The binder covers a largely helical surface of a DsbA family protein from Streptomyces, where exposed hydrophobic side chains lie among acidic and basic ones. It is a minibinder of 71 residues that meets this surface with two helices. Nothing described here is measured, and every structure and every effect on binding is a prediction.

Target sequence: MGRMSDTSPAHPEPVVLDIWCELQCPDCRSALDDVRALRARYGDRLEIRLRHFPLEKHKHSFAAAQAAEEAVDQGQGWPYIEAVLARTEELDRRGEAVLVDTARELGLDAEEFEVALIDGRHILIVDADQAEGKAIGVTGTPTYVIGGERLDGGKSQEGLRERIEEIADRLLAGAGA

Starting binder sequence: MSREEERRDAIERMPWLLRQLVKIAERFNRYAFDASGNPRDPEKVARVEERRAENRALIIAQLREYAEVLR

In silico complex, binder last:
Amino acid sequence: MGRMSDTSPAHPEPVVLDIWCELQCPDCRSALDDVRALRARYGDRLEIRLRHFPLEKHKHSFAAAQAAEEAVDQGQGWPYIEAVLARTEELDRRGEAVLVDTARELGLDAEEFEVALIDGRHILIVDADQAEGKAIGVTGTPTYVIGGERLDGGKSQEGLRERIEEIADRLLAGAGA
Amino acid sequence: MSREEERRDAIERMPWLLRQLVKIAERFNRYAFDASGNPRDPEKVARVEERRAENRALIIAQLREYAEVLR
């Protein structure tokens, strides 16, 4: 399901870039520049999906992942994700109140956001993303997967976007042939 | 995933899911009453509890799957 992107079933299918992230991670905040550049370059030919990988060392990362899923359900996943990543220090200090405040500031249904953090509706989606990340060798955030290749963004970002573009271009050229 | 990797994953994931069941029960208890200790609108609380019960059942089913891997 294209929760964090506009998926079209048009033939050929878009190239998928999965990014395992958590919303208290400064490196995931830094990755937003690359996400924006990739989105601008490829448009709907590249589907960029955020996959949850909350880290136990970050006290609020599980709640933030659930909040991001609620924002997806309300149609503003990436705007919400970007807004929360801009507030990582505030999230550290104030906790879950920041998640609801951010929803309200974006004009989302903040009352439904509060309920979403209470009724458990997003717990299994977050669990499944984390389990899949571990199964493919994700150990930190951000970690990118495209064309079957895993790229660790948390260790070094040098050349990372170029490598993603090389893979995407190759896959798109093969589909166009 | 190998059988050993599946077992290790289950060992790691089950305690976390159990903690989430406790957390949503605690959050629901606080939601059922306002900051002054007065009950919230009972129809609204009932709808939230109904959703919570449905999701709780799904979480319990996932815990059963993990437990089967550990059998």

Each mutant is built on the running best, initially the starting binder, and compared with it.

The first mutant is L17->F/R27->L/R52->L. Binder L17 rests against target D127, and binder R52 against target D119, while binder R27 forms a salt bridge with E96, hydrogen-bonds to the backbone of L117 and touches I118. Introducing these substitutions greatly decreases predicted affinity. The mutant cannot be placed reliably on the target, so its contacts are unknown. Leucine cannot supply the polar bonds of R27, which may matter, but the three changes cannot be separated.

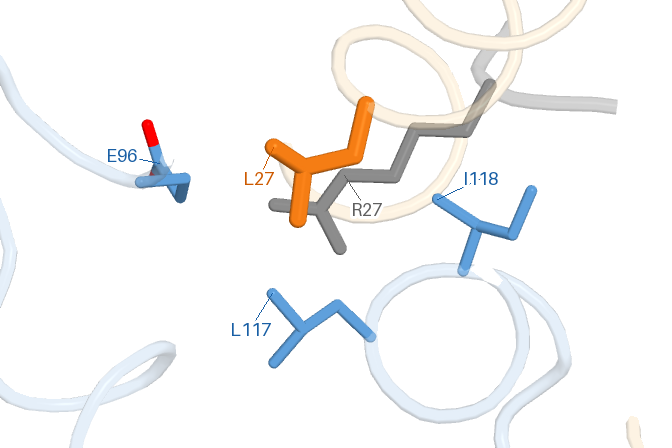
R27->L beside target E96, L117 and I118, with the old side chain in gray, the new one in orange and target residues in blue. Throughout, dashed lines are the polar contacts of just the one model drawn; the text goes by what most predictions agree on, which may be fewer bonds.

F28->L alters a residue of the binder's first helix that lies against target I118. The model registers a regression from the running best. L28 keeps no consistent contact with the target, although binder I24 now reaches I123 and binder Y31 reaches E111 and V115. Leucine is probably too short to cover I118 as the ring does.

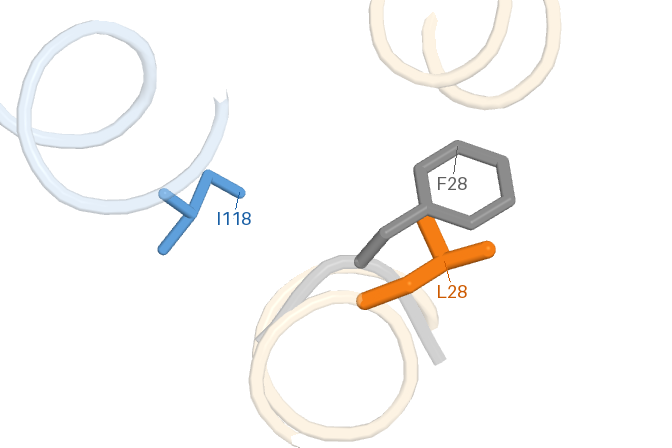
F28->L with target I118.

In D9->E/I24->L/V48->A, binder D9 only grazes target A131, I24 contacts I118 and G120, and V48 contacts V115. With these substitutions, binding is expected to weaken. E9 remains peripheral, L24 shifts to D119 and I123, and A48 merely brushes V115, I118 and D119. Reduced hydrophobic cover of V115 and I118 is a plausible cause, though no one substitution can be blamed.

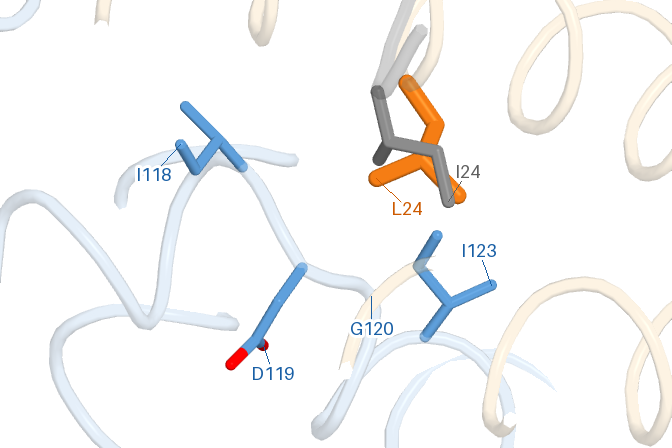
I24->L with target I118, D119, G120 and I123.

I24->F changes only the binder residue over target I118 and G120. The computed outcome is a loss of binding. F24 keeps these neighbours and adds D119, but binder Q20 loses its hold on I123. A rigid ring may fit poorly this close to the target backbone and displace nearby side chains.

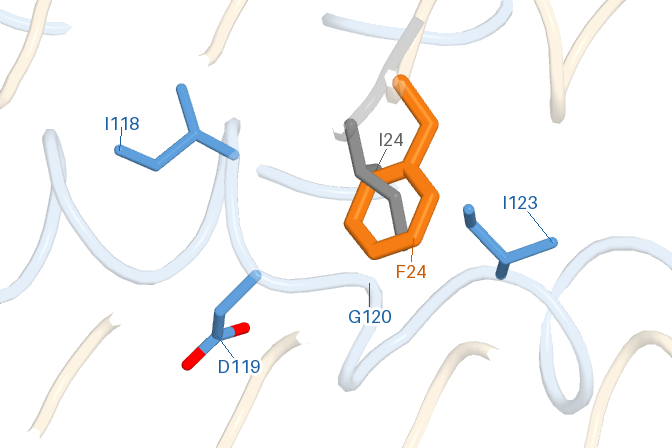
I24->F with target I118, D119, G120 and I123.

L17->W enlarges the binder residue that rests against target D127. Introducing it sharply lowers predicted affinity. W17 touches I123, L124 and D127 and hydrogen-bonds to the last, while binder Q20 loses I123 and binder I24 exchanges G120 for I123. The indole probably disturbs the fit of the helix, and its added contacts do not compensate.

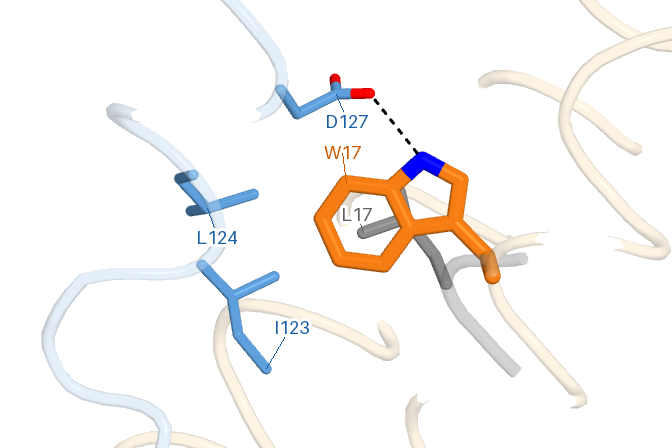
L17->W with target I123, L124 and D127.

Q62->R lies in the binder's second helix, where the glutamine contacts target L124. The prediction is an improvement, and this mutant becomes the running best. R62 still lies against L124, while binder R27 gains contact with L117 and binder V48 with I118. A positive charge may suit this acidic region, but R62 forms no salt bridge here, and the contacts do not clearly explain the gain.

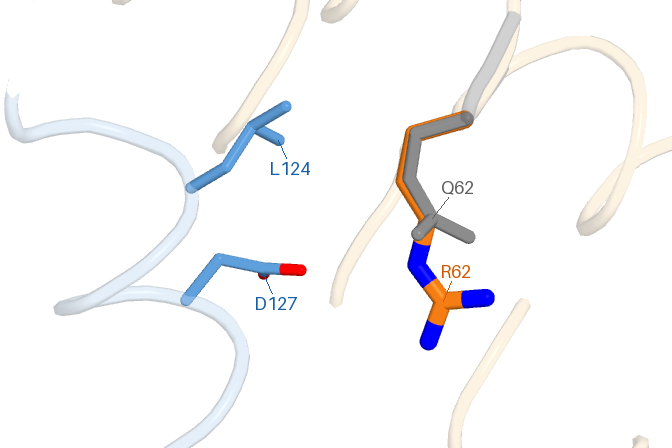
Q62->R with target L124 and D127.

R13->K/R27->Y/R52->E replaces three binder arginines. R13 pairs with target D127 and hydrogen-bonds to Q130, close to the like charge of K134; R27 bonds to E96 and the L117 backbone; R52 contacts D119. When all three are replaced, modelled binding weakens greatly. K13 retains only the D127 salt bridge, Y27 only the I118 contact, and E52 sets a carboxylate against D119. Binder L17 also leaves D127, and binder I24 and F28 leave I118. Both mutants that replace R27 and R52 fare badly, suggesting that at least one of these arginines is important.

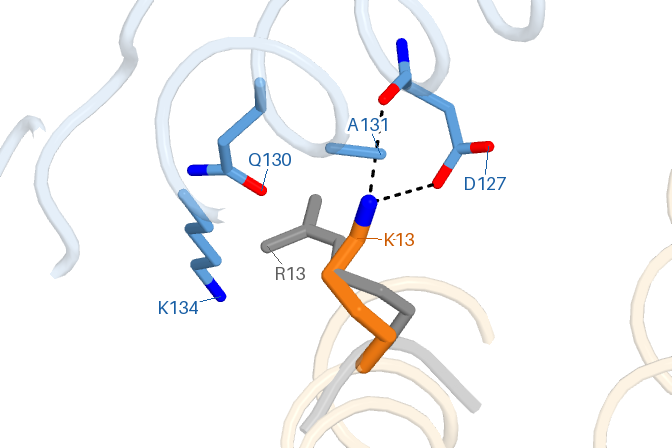
R13->K with target D127, Q130, A131 and K134.

W16->I replaces a binder tryptophan that touches target F62 and D127. The outcome is a predicted gain in binding, and the substitution is carried forward. I16 keeps the F62 contact and no longer reaches D127. A compact aliphatic side chain seems sufficient for F62, and it may relieve crowding near the aspartate.

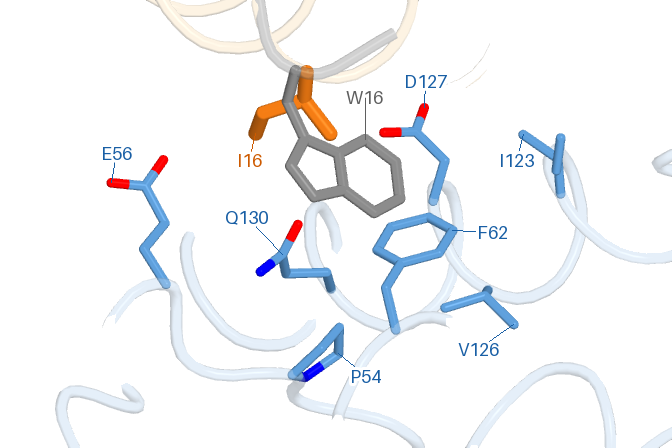
W16->I with target residues including E56, F62, I123 and D127.

R8->A shortens a binder residue that has no persistent contact with the target. Introducing it leaves predicted affinity essentially unchanged, and it is not retained. A8 is equally uninvolved, and binder R13 loses a hydrogen bond to the D127 backbone at no apparent cost. Position 8 appears to lie outside the working interface.

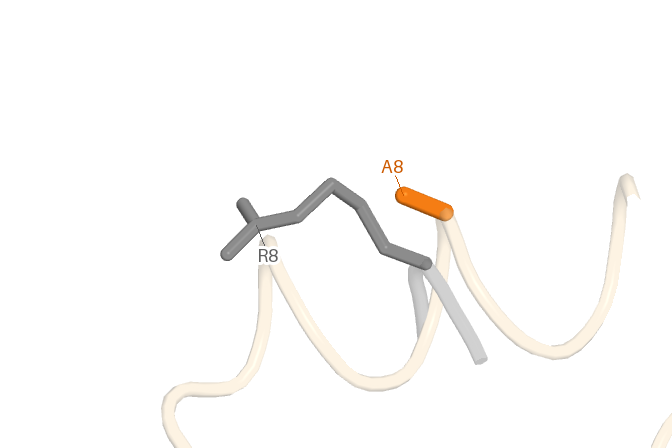
R8->A, with no target residue near enough to be drawn.

In R13->Q/I24->M/A32->Q, binder R13 bonds to target D127 and Q130, touches A131 and sits near K134. Binder I24 now contacts only I118, and A32 has no regular partner. The model scores this combination above the running best, which it replaces. Q13 hydrogen-bonds to D127, Q130 and K134, M24 lies over G120 and I123, and Q32 stays clear of the target. Binder I16 also gains contact with E56. Glutamine may help by removing repulsion from K134, and flexible methionine may fit where leucine and phenylalanine seem not to, but neither is tested alone.

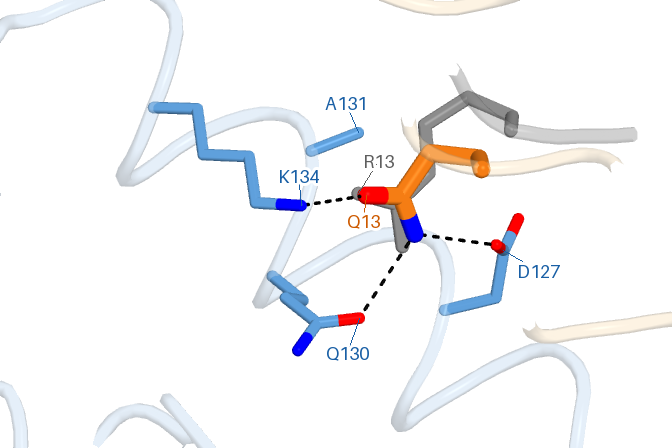
R13->Q with target D127, Q130, A131 and K134.

R62->N returns to the binder position facing target L124. With asparagine there, binding is expected to stay about the same, and R62 is kept. N62 still contacts L124, although binder I16 loses E56. In this background neither the length nor the charge of arginine seems necessary, which cautions against a simple electrostatic account of Q62->R.

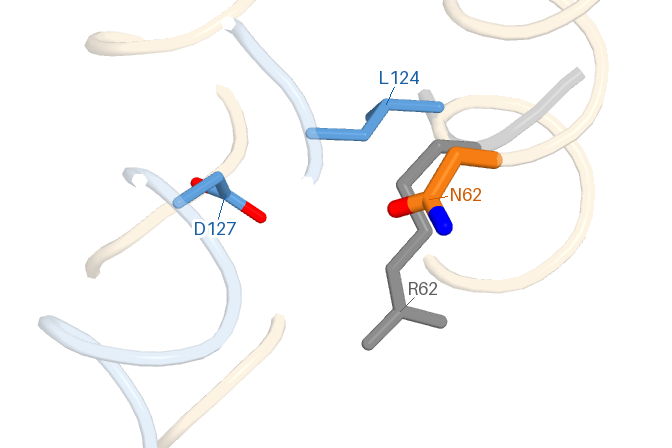
R62->N with target L124 and D127.

R8->K/L17->Q/K44->L alters binder R8, which now skims target K134 and A135, L17, which rests against D127, and K44, which forms a salt bridge with E111. The computed outcome is a large loss of binding. K8 has no stable partner, Q17 hydrogen-bonds to D127, and L44 touches E111 without pairing with its charge. Binder E12 loses its salt bridge to K134, and Q13 its bonds to D127 and Q130. The lost K44 charge may contribute, but every mutant that replaces L17 does much worse, consistent with a need for leucine's size and nonpolar character.

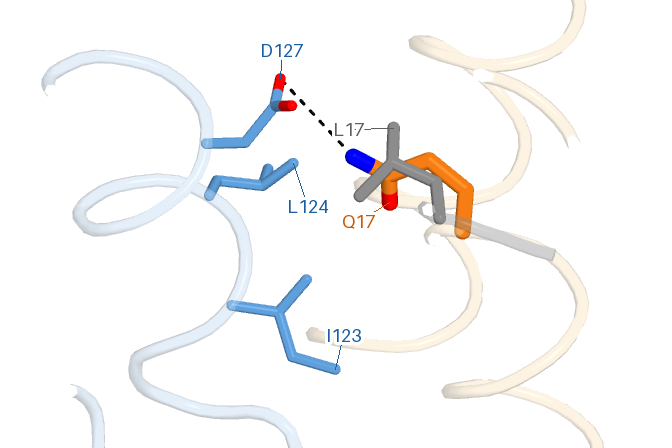
L17->Q with target I123, L124 and D127.

R8->Y puts a ring in place of the binder arginine at the fringe of target K134 and A135. It makes no appreciable difference to predicted affinity and is not adopted. Y8 only grazes K134, and binder I16 loses E56. As with alanine, the side chain seems too remote to matter.

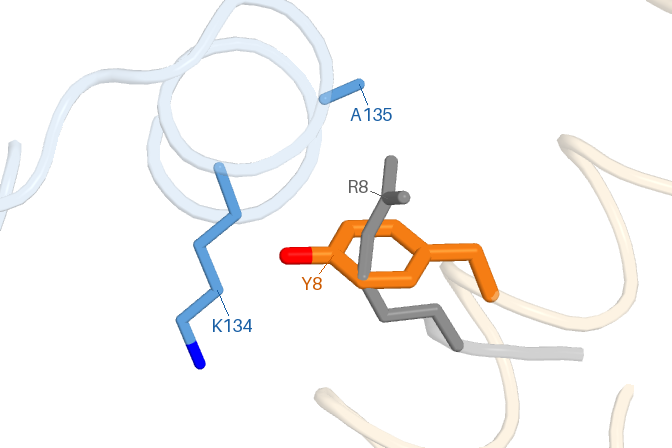
R8->Y with target K134 and A135.

R8->G/Q13->L/I16->L changes the peripheral binder R8, the Q13 that bonds to target D127, Q130 and K134, and the I16 that contacts E56 and F62. The prediction shows no real change, so the running best stands. G8 makes no lasting contact, L13 lies against Q130, A131 and K134, and L16 keeps only E56. Binder M1 reaches A135, D9 reaches K134, and R62 forms a salt bridge with D127. These gains may offset the lost hydrogen bonds, or those bonds may matter less than the absence of a positive charge at position 13.

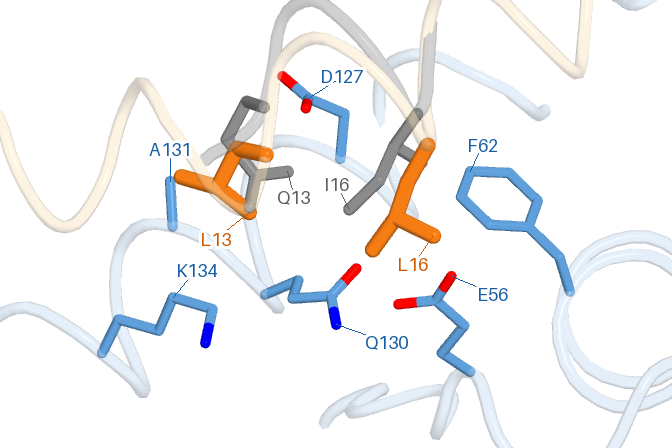
Q13->L and I16->L with target E56, F62, D127, Q130, A131 and K134.

In Y31->K/K44->E/R51->Q, binder Y31 covers target E114 and I118, K44 pairs with E111, and R51 contacts D119 near the like charge of R121. With these substitutions, binding is predicted to weaken. K31 retains only I118, E44 faces E111 with the same charge, and Q51 keeps D119 without the repulsion from R121. Charge reversal at position 44 and loss of the ring at 31 are both plausible causes.

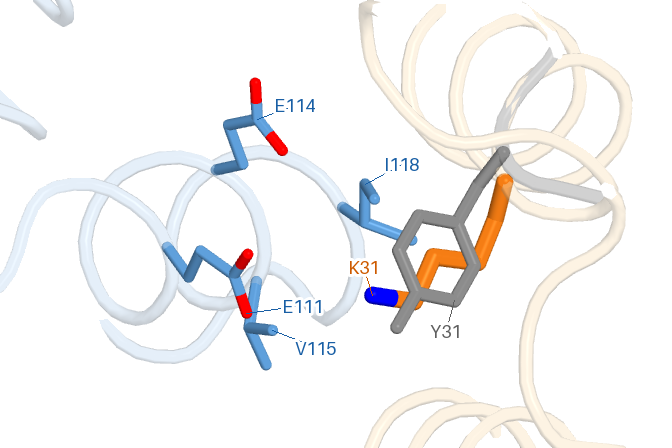
Y31->K with target E111, E114, V115 and I118.

The best design overall carries R13->Q/W16->I/I24->M/A32->Q/Q62->R. It is predicted to bind far better than the starting binder, with a confidently modelled interface.

Final binder sequence: MSREEERRDAIEQMPILLRQLVKMAERFNRYQFDASGNPRDPEKVARVEERRAENRALIIARLREYAEVLR

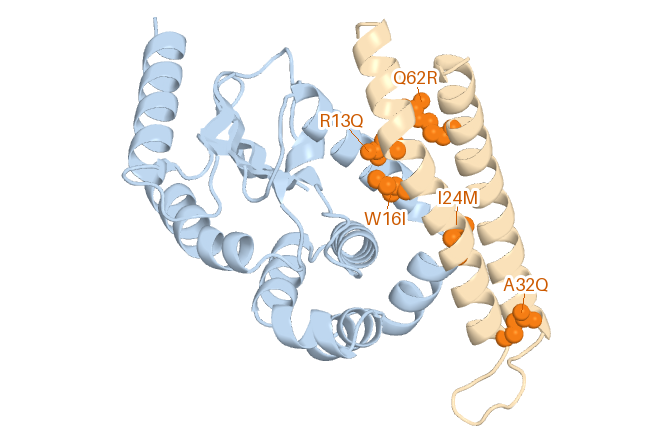
The final complex, with the target in pale blue, the binder in pale orange and side chains that differ from the start as orange spheres.

The predictions favor a binder that covers the target's exposed hydrophobic residues with side chains of well-matched size. Binder F28, Y31 and V48 gather around target I118, with V48 also on V115, and binder I59 covers I123 and L124. The clearest preferences, each tested alone, are phenylalanine over leucine at binder position 28, isoleucine over tryptophan at 16, and leucine over tryptophan at 17. Position 24 accommodates methionine over target G120 and I123 but disfavors phenylalanine.

Around this centre, the predictions favor complementary charge, with binder R27 at target E96, K44 at E111 and R52 beside D119, although the evidence comes from combined substitutions. Binder E12, R19 and R40 pair with target K134, E56 and E114, and binder N55 and Y66 bond to the D119 backbone and D127, but none of these is varied. A neutral residue appears to suit position 13, arginine or asparagine serves at 62, and position 8 is permissive. The changes to avoid are bulky rings at 16, 17 and 24, shortening F28 and, less certainly, a polar residue at 17 or removal of the positive charges facing the target's acidic side chains.